The target is a bacterial Cox17-like copper metallochaperone from Xanthomonadales.

Target sequence: MNVALLRGLAVALSLMAGTEVHAAGRLTVEDAWIRAAPPGAMMLAGYMVLGNAGDAPVVLAAADSDAFGEVSMHRTVEEHGVARMRPLERVSVAPGQRVVFAPGGMHLMLMQPKRALHAGDRVTIRLMQTDGAATPVEFAVR

Starting binder sequence: EEEEEESEELRKMARELLEIASDILEKFQKEAKKDPEKIDEFREELREYFKKMSERGFQFLLSMLYIKQDVENPSEEIKAFLEYVREIYREVQ

Co-folded model of the target and the binder:
């Protein structure tokens, strides 16, 4: 009879499912801010520090906000002595890693503001992971 | 679907304007700023960019020039450069 075989299979499948539940990334965000810009600006820069308090990598793939028409990730690279901004399609954060968005490095490009933004304002930007998770983050305009 | 198309159009415009912004800064920093005899040539190149540029496109470009300076507080030099660029845009409108 195959009852012992069927029980062995069910136990193996349960163990595999249990181990997957234990490996998860957990995105953290610190020091989130937007650089204030002159009135009428159509694009602003956002900065933050990403971390991962979980046990598996976090991969950030997109961002959006009700305050902007488009949000994208870019990095500044020097080409021929000129700073050029290049798109980042993905940003990976390993467990325990810190990834810094700062002037002169990586940044959020915040395009087409839907309202005027002044120093002291708060803006919510959602950071979206490849696994479908979304993290709303409050950015302070400075 | 319409939001996705609008976002893609914005990304495409941004890519084109980022290249223009980079070219402007390169010419200014490497040529016009360092060689006064190149100032007139630089001014004419800016006028050519701006003749075909909508006000919306120009405001994006200006924002890109501001951000590419990549400092928390713009220097008087940066402010003067941005005002120079604005004046040229106004001249060709």
């Amino acid at each position: 009879m195959n009852v012992a075989l069927l029980r062995g299979l069910a136990v193996a499948l349960s163990l595999m499912a249990g181990t997957e539940v234990h490996a998860a990334g957990r995105l953290t965000v610190e020091d989130a801010w937007i650089r204030a810009a002159p009135p009428g600006a159509m694009m602003l820069a956002g900065y933050m520090v990403l971390g991962n308090a979980g046990d598996a990598p976090v991969v950030l793939a997109a961002a959006d906000s009700d305050a902007f028409g488009e949000v994208s990730m870019h990095r500044t690279v020097e080409e021929h002595g000129v700073a050029r901004m290049r798109p980042l399609e993905r940003v990976s954060v390993a467990p325990g890693q810190r990834v810094v968005f700062a002037p002169g490095g990586m940044h959020l490009m915040l395009m087409q503001p839907k309202r005027a933004l002044h120093a002291g304002d708060r803006v919510t930007i959602r950071l979206m992971q490849t696994d479908g998770a979304a993290t709303p983050v409050e950015f302070a305009v400075r | 679907e319409e939001e996705e198309e609008e976002s893609e159009e914005l990304r495409k415009m941004a890519r084109e304007l980022l290249e223009i912004a980079s070219d402007i800064l390169e010419k200014f920093q490497k040529e016009a700023k360092k060689d006064p005899e190149k100032i007139d040539e630089f001014r004419e190149e800016l006028r050519e960019y701006f003749k075909k540029m909508s006000e919306r496109g120009f405001q994006f470009l200006l924002s890109m020039l501001y951000i590419k300076q990549d400092v928390e507080n713009p220097s008087e030099e940066i402010k003067a450069f941005l005002e120079y660029v604005r004046e040229i845009y106004r001249e060709v409108q």

Every structure and outcome described here comes from computation, not from measurement.

The first candidate carries p.Glu19Asp in helix 1 of the binder, and on this prediction the substitution would make binding stronger. Glu19 forms salt bridges with Arg84 and Arg86 on a target strand. Asp19 keeps them and adds a hydrogen bond from its own backbone to Arg84, while binder Leu10 loses touch with target Gly69. The shorter acid may let the helix settle more snugly against the arginines. This candidate becomes the current lead.

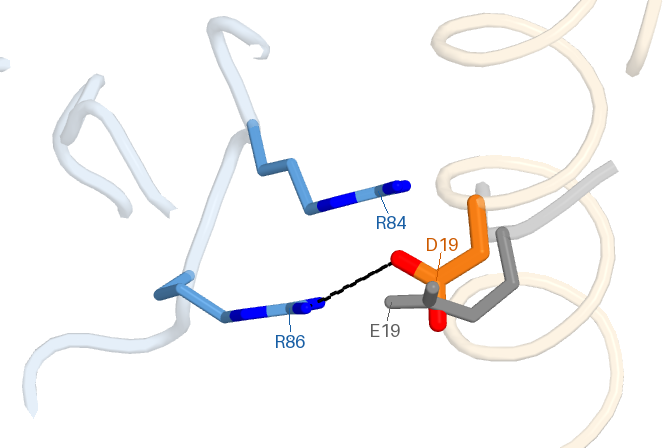
The p.Glu19Asp substitution beside target Arg84 and Arg86, with the old side chain in gray, the new one in orange and target residues in blue. These views use one predicted model apiece and draw its polar contacts as dashes; the text counts only contacts that most of the models share.

For the binder carrying p.Ser22Pro and p.Ser63Leu, predicted association with the target is strongly disfavored relative to the current lead. Ser22, in helix 1, hydrogen-bonds to the backbone of target Ala83 and rests against Arg84. Ser63, in helix 3, bonds to the backbone of target Met42 and Met43. The candidate has no reliable binding pose, so its contacts cannot be read. Both hydroxyls are gone and proline tends to disrupt helices, so either change could be responsible. Neither is kept.

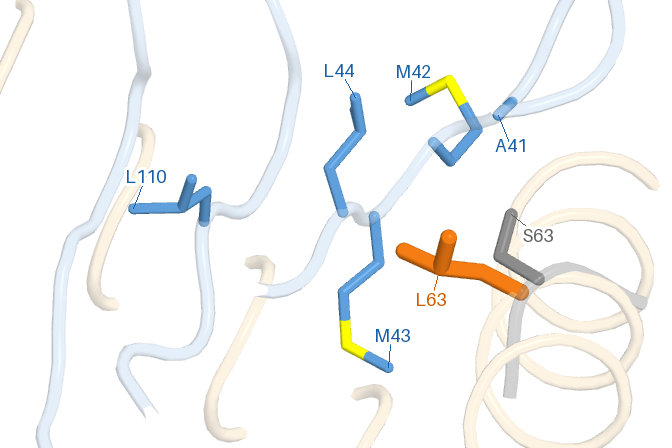
The p.Ser63Leu substitution, laid onto the earlier design's pose, near target Ala41, Met42, Met43, Leu44 and Leu110.

In silico, p.Arg56Tyr in helix 3 should not appreciably alter affinity for the target. Arg56 only grazes the target loop residues Met42 and Gln112, whereas Tyr56 lies against Met42 and hydrogen-bonds to Gln112. Binder Phe60 and Asp70 also gain contacts, with target Gln112 and Gly104 respectively. These additions bring no clear benefit, perhaps because position 56 is peripheral, and the current lead stays.

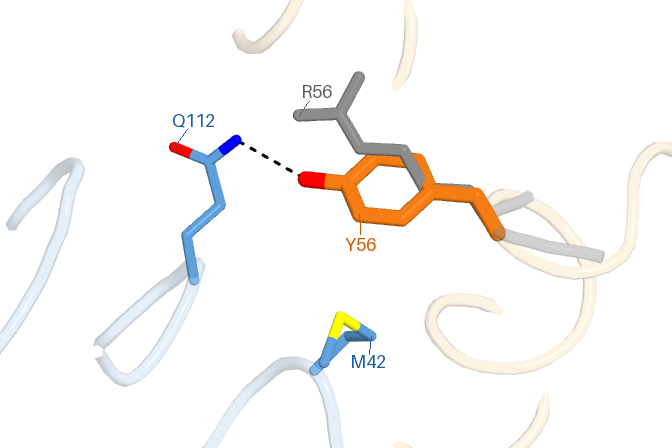
The p.Arg56Tyr substitution with target Met42 and Gln112.

The modelled complex of the target and the binder bearing p.Phe60Met is likely about as tight as with the current lead. From helix 3, the Phe60 ring meets a cluster of target methionines, Met42, Met43 and Met111. Met60 retains only Met42. A long, flexible, nonpolar side chain may be an adequate stand-in, although the contacts alone do not explain why the loss is tolerated. Phe60 is retained.

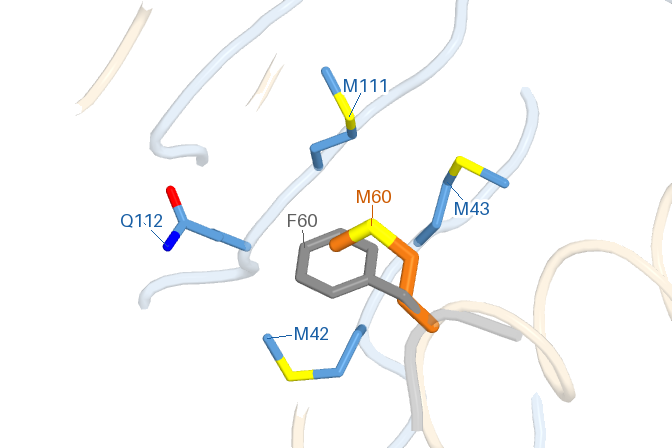
The p.Phe60Met substitution among target Met42, Met43, Met111 and Gln112.

The variant combining p.Leu10Phe and p.Lys68Pro is predicted to bind the target far worse. Leu10, in helix 1, touches target Gln112. Lys68, in helix 3, hydrogen-bonds to the backbone of target Ala83 and lies along Met85. No dependable pose emerges for the candidate. Proline cannot make the lysine's bond and may distort the helix, while phenylalanine may crowd its site, but the two effects cannot be separated. Both substitutions are discarded.

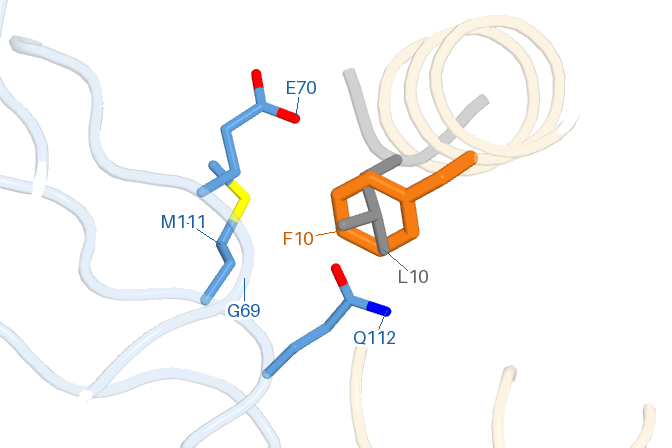
The p.Leu10Phe substitution near target Gly69, Glu70, Met111 and Gln112.

On this prediction, p.Ala14Val together with p.Val71Gln would make binding stronger. Ala14, in helix 1, scarcely reaches target Met111, whereas Val14 nestles against both Met43 and Met111. In the loop after helix 3, Val71 has no persistent target contact, and Gln71 only brushes target Arg35. Better filling of the nonpolar space beside the methionines is a plausible explanation, but neither substitution is tested alone. Both pass into the current lead, joining Asp19.

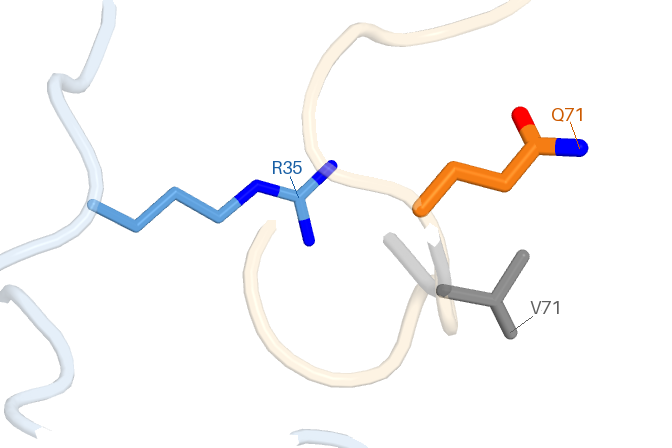
The p.Val71Gln substitution beside target Arg35.

For the binder carrying p.Tyr66Arg in helix 3, computed association is on par with the current lead. Tyr66 lies across target Arg35, Ala37 and Pro38 and hydrogen-bonds to the backbone of Ala36. Arg66 keeps only Pro38. Binder Ser7 also loses its hydrogen bond to target Glu70, and Leu10 its contact with target Met111. New contacts from binder Ser22 and Ile67, to Arg84 and Met85 respectively, may compensate. The substitution is not adopted.

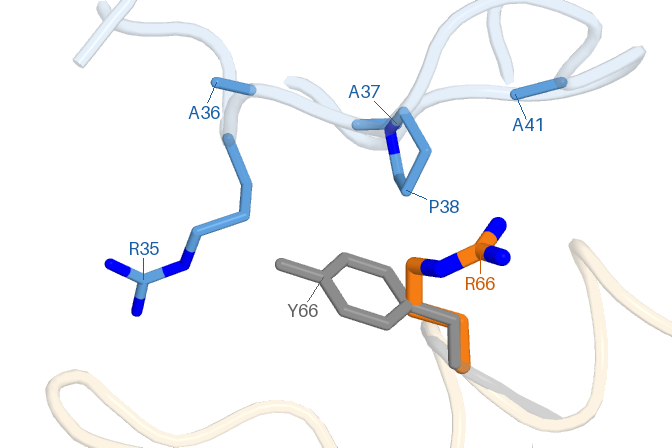
The p.Tyr66Arg substitution with target Arg35, Ala36, Ala37, Pro38 and Ala41.

In silico, p.Glu72Ser should leave affinity essentially unchanged. Glu72, in the loop after helix 3, makes no lasting contact, and Ser72 merely skims target Arg35. The links from binder Ser7 to target Glu70 and from binder Leu10 to target Met111 again disappear without evident cost, which suggests that they are dispensable. The current lead keeps Glu72.

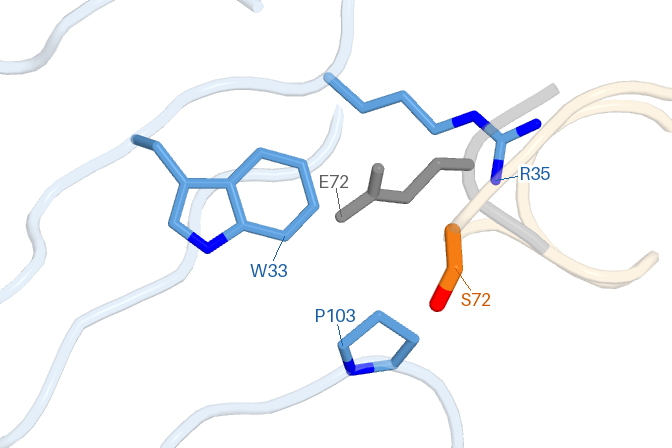
The p.Glu72Ser substitution near target Trp33, Arg35 and Pro103.

With p.Asp19Met in the binder, the modelled complex is likely much looser than with the current lead. Asp19 engages target Arg84 and Arg86, but the uncharged Met19 finds no stable partner. Among other changes, binder Ser22 loses its bond to target Ala83, and a new bond from binder Lys30 to the backbone of target His80 does not make up the difference. Since both acids tried here form salt bridges, negative charge appears to be what this site needs. Asp19 stays.

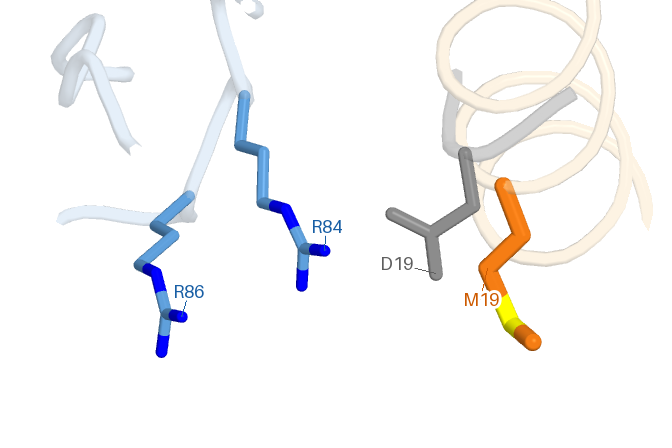
The p.Asp19Met substitution beside target Arg84 and Arg86.

The variant with p.Arg11Ile and p.Gln59Leu is expected to bind the target worse. Arg11, in helix 1, lies against target Glu70 and forms a salt bridge with it, whereas Ile11 hardly touches that residue. In helix 3, Gln59 and Leu59 alike make only glancing contact with target Gly40 and Met42. The lost charge pair is the likelier cause, though it is not isolated, and added contacts from binder Ser22, Phe60 and Ile67 fail to offset the loss. Neither substitution is carried forward.

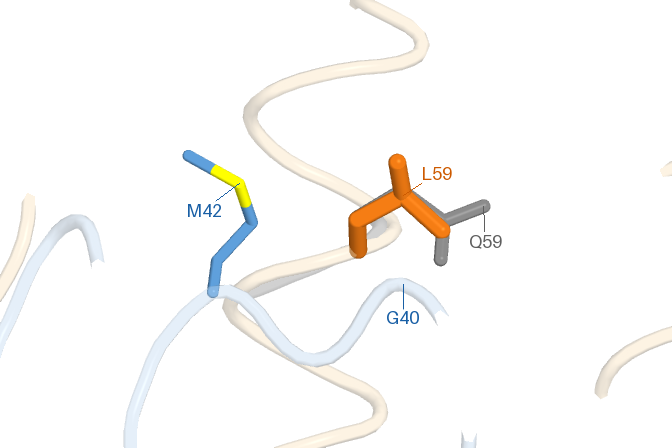
The p.Gln59Leu substitution near target Gly40 and Met42.

On this prediction, p.Ser7Gly with p.Leu18Ile, both in helix 1, would make binding much weaker. Gly7 cannot make the serine's hydrogen bond to target Glu70. Ile18 touches target Met85 and Met109 just as Leu18 does, but neighboring binder Asp19 loses its backbone bond to target Arg84. The contacts explain little of so large a drop, since the Ser7 bond has been lost harmlessly before. Glycine and the β-branched isoleucine both favor helices less than the residues they replace, which may contribute. The current lead is unchanged.

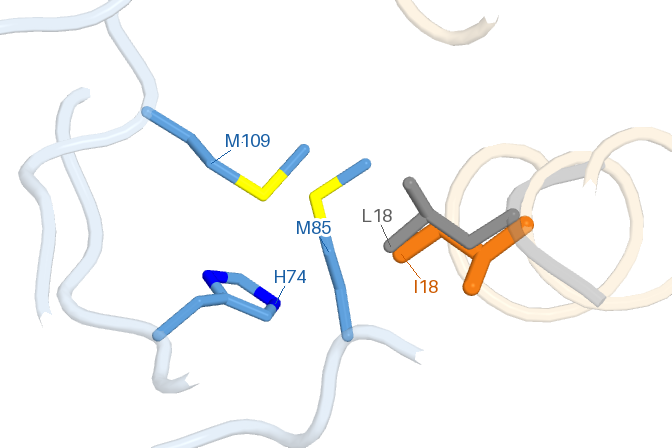
The p.Leu18Ile substitution with target His74, Met85 and Met109.

For the binder carrying p.Val14Leu and p.Leu18Met, predicted association is strongly disfavored relative to the current lead. Leu14 keeps the valine's contact with target Met111 but loses Met43. Met18 keeps target Met109 and trades Met85 for His74. The backbone bond from binder Asp19 to target Arg84 is among the other losses. Both replacements remain hydrophobic, so this face of helix 1 seems sensitive to shape, though the share of each substitution is unknown. The pair is set aside.

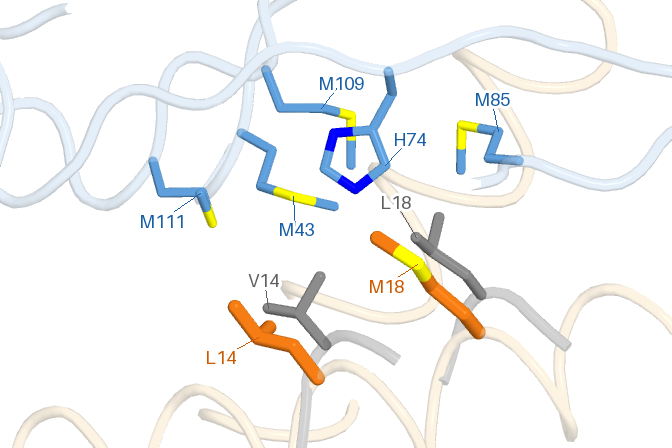
The p.Val14Leu and p.Leu18Met substitutions among target Met43, His74, Met85, Met109 and Met111.

In silico, p.Leu18Ile combined with p.Glu72Ala should sharply lower affinity. This time Ile18 holds target Met85 but loses Met109. Nearby, binder Asp19 loses its salt bridge to target Arg84, and Ser22 its bond to target Ala83. Neither Glu72 nor Ala72 steadily contacts the target, and serine is tolerated at that position, so suspicion falls on Ile18. Its branching near the backbone may unseat this stretch of helix 1. Neither change is kept.

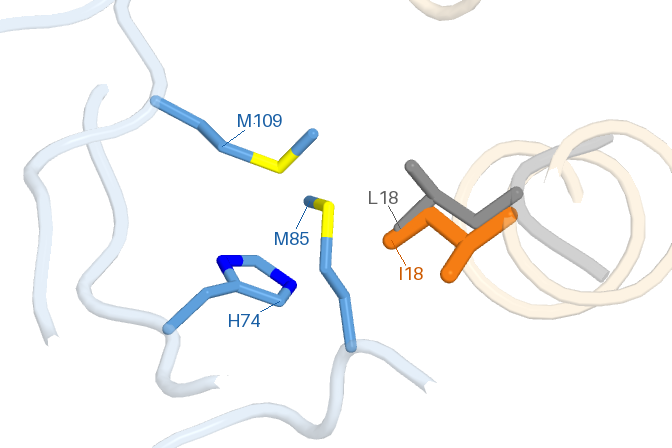
The p.Leu18Ile substitution beside target His74, Met85 and Met109.

The modelled complex with the binder bearing p.Ser22Gln is likely far looser than with the current lead. Ser22 hydrogen-bonds to the backbone of target Ala83, while the longer Gln22 bonds to the backbone of Met85 and leans on Arg84. Binder Glu26 and Gln71 gain polar contacts, but Leu18 loses target Met109, and Asp19 loses both its backbone bond and its salt bridge to target Arg84. A larger residue here apparently makes its contacts at the expense of more valuable ones next door. Ser22 remains.

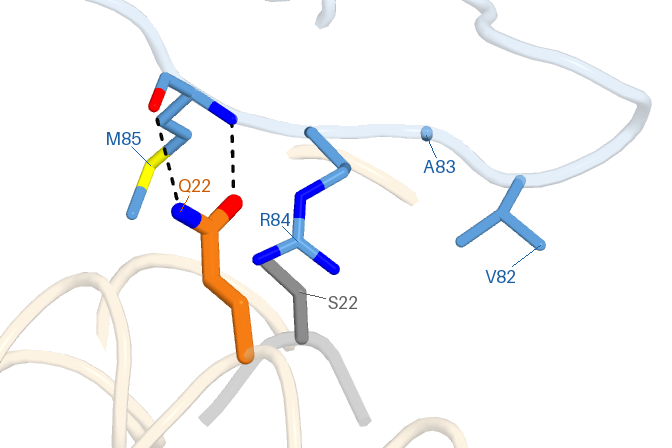
The p.Ser22Gln substitution along target Val82, Ala83, Arg84 and Met85.

The p.Ser63Leu variant, now without an accompanying substitution, is predicted to bind the target far worse. Leu63 touches target Met43, Leu44, Ala45 and Met109, but cannot reproduce the serine's hydrogen bonds to the backbone of Met42 and Met43. The binder shifts, pulling its Leu10 off target Met111 and Gln112 and bringing its Arg15 close to the like-charged target Arg86. Despite the methionines around it, this site appears to need a small hydrogen-bonding side chain. The current lead keeps Ser63.

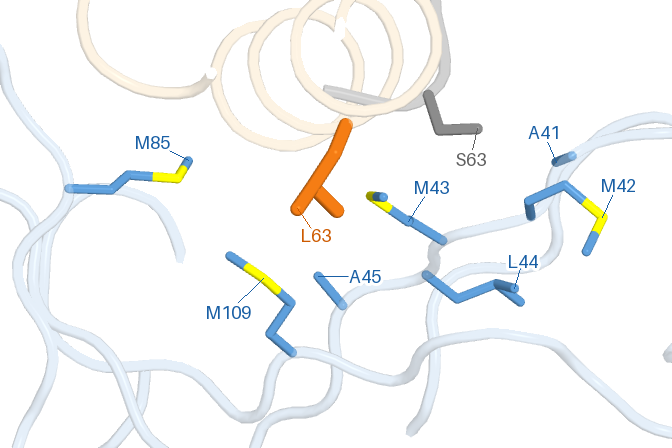
The p.Ser63Leu substitution with target Ala41, Met42, Met43, Leu44, Ala45, Met85 and Met109.

On this prediction, p.Phe60Val would make binding weaker. Val60 keeps target Met42 but gives up the ring's contacts with Met43 and Met111, and binder Ser7 loses its bond to target Glu70. The tolerated Met60 also touches only Met42, so contacts do not account for the difference. Valine, being shorter and β-branched, may fill less space or suit helix 3 less well. It is not adopted.

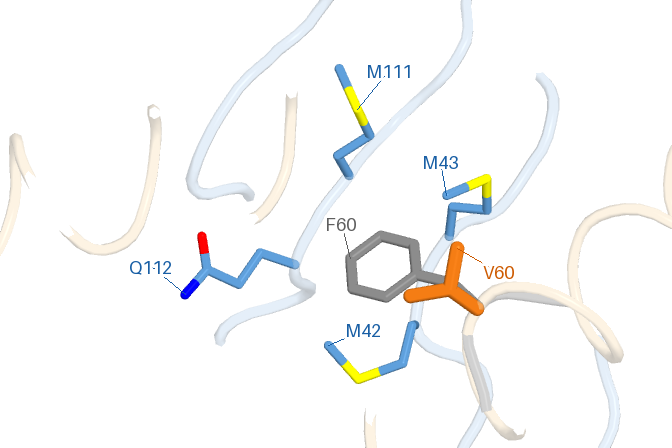
The p.Phe60Val substitution near target Met42, Met43, Met111 and Gln112.

For the binder carrying p.Asp19Arg and p.Lys68Val, computed association is strongly disfavored relative to the current lead. Arg19 places a positive charge where the target presents Arg84 and Arg86, and it makes no steady contact. Val68 still touches target Met85 but lacks the lysine's bond to the Ala83 backbone. The pose moves, and binder Arg15 replaces Arg11 in the salt bridge to target Glu70. Losing the acid is already costly in p.Asp19Met, so the effect of Val68 remains uncertain. Both substitutions are dropped.

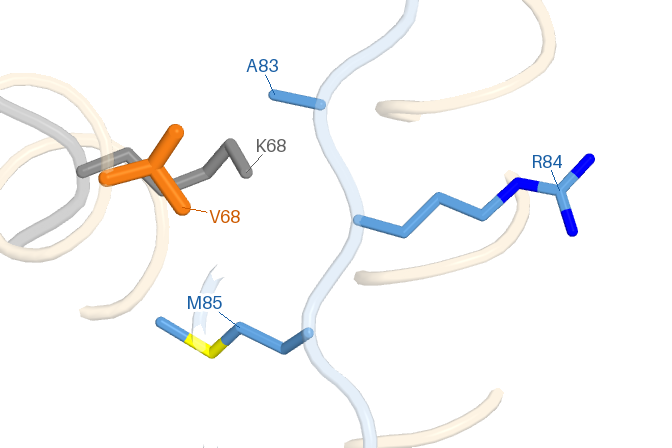
The p.Lys68Val substitution beside target Ala83, Arg84 and Met85.

In silico, p.Arg56Gln should make little difference to affinity. Arg56 lightly touches target Gln112, and Gln56 is similarly marginal against Met42 and Gln112. Arginine, tyrosine and glutamine all fare alike here, consistent with a position at the rim of the interface. The current lead stands.

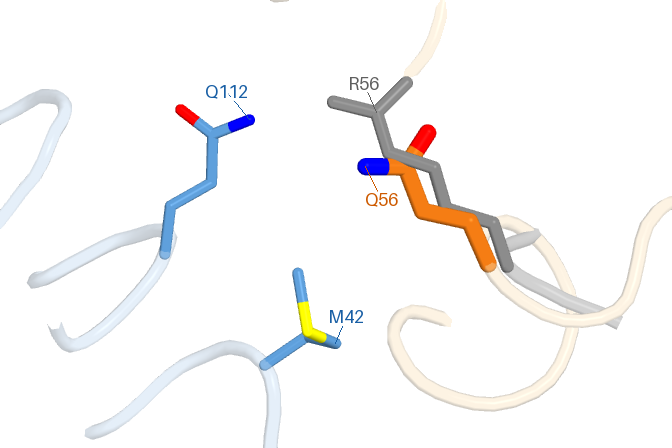
The p.Arg56Gln substitution with target Met42 and Gln112.

The best design overall carries p.Ala14Val, p.Glu19Asp and p.Val71Gln. It is predicted to bind far better than the starting binder, with a confidently modelled interface.

Final binder sequence: EEEEEESEELRKMVRELLDIASDILEKFQKEAKKDPEKIDEFREELREYFKKMSERGFQFLLSMLYIKQDQENPSEEIKAFLEYVREIYREVQ

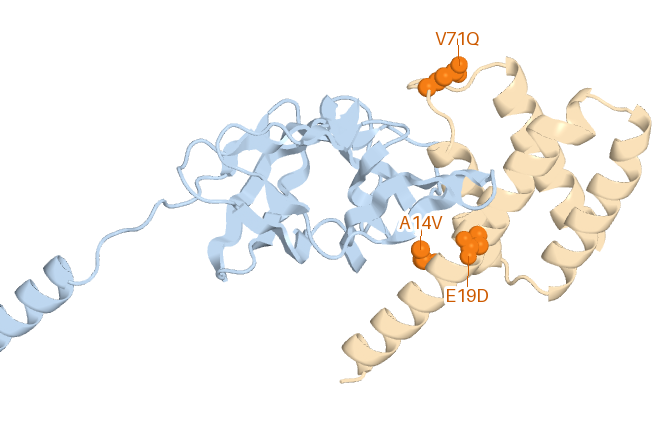
The final complex, with the target in pale blue, the binder in pale orange and the side chains that differ from the start as orange spheres.

The predictions favor a binder that covers the target's methionine-rich surface with well-fitted nonpolar side chains. Binder Val14 meets target Met43 and Met111, and Leu18 meets Met85 and Met109. Every candidate that replaces Leu18 fares much worse, although each carries a second change. Position 60 favors a large nonpolar residue, phenylalanine or methionine, over valine. Binder Met64 and Ile67 also touch this surface but are untested.

Around that core, the predictions favor complementary charges and bonds to the target backbone. Position 19 needs an acid, preferably aspartate, facing target Arg84 and Arg86, and binder Asp23 also pairs with Arg84. Small serines suit position 22, by target Ala83, and position 63, by Met42 and Met43. Arg11 opposite target Glu70 and Lys68 beside target Ala83 appear worth keeping, on evidence from paired substitutions only. Binder positions 56, 66 and 72 accept the replacements tried without gaining from them.

The changes to avoid, on these predictions, are removing the negative charge at 19, enlarging either interface serine at 22 or 63, reshaping Leu18 and, probably, placing proline in the contacting helices.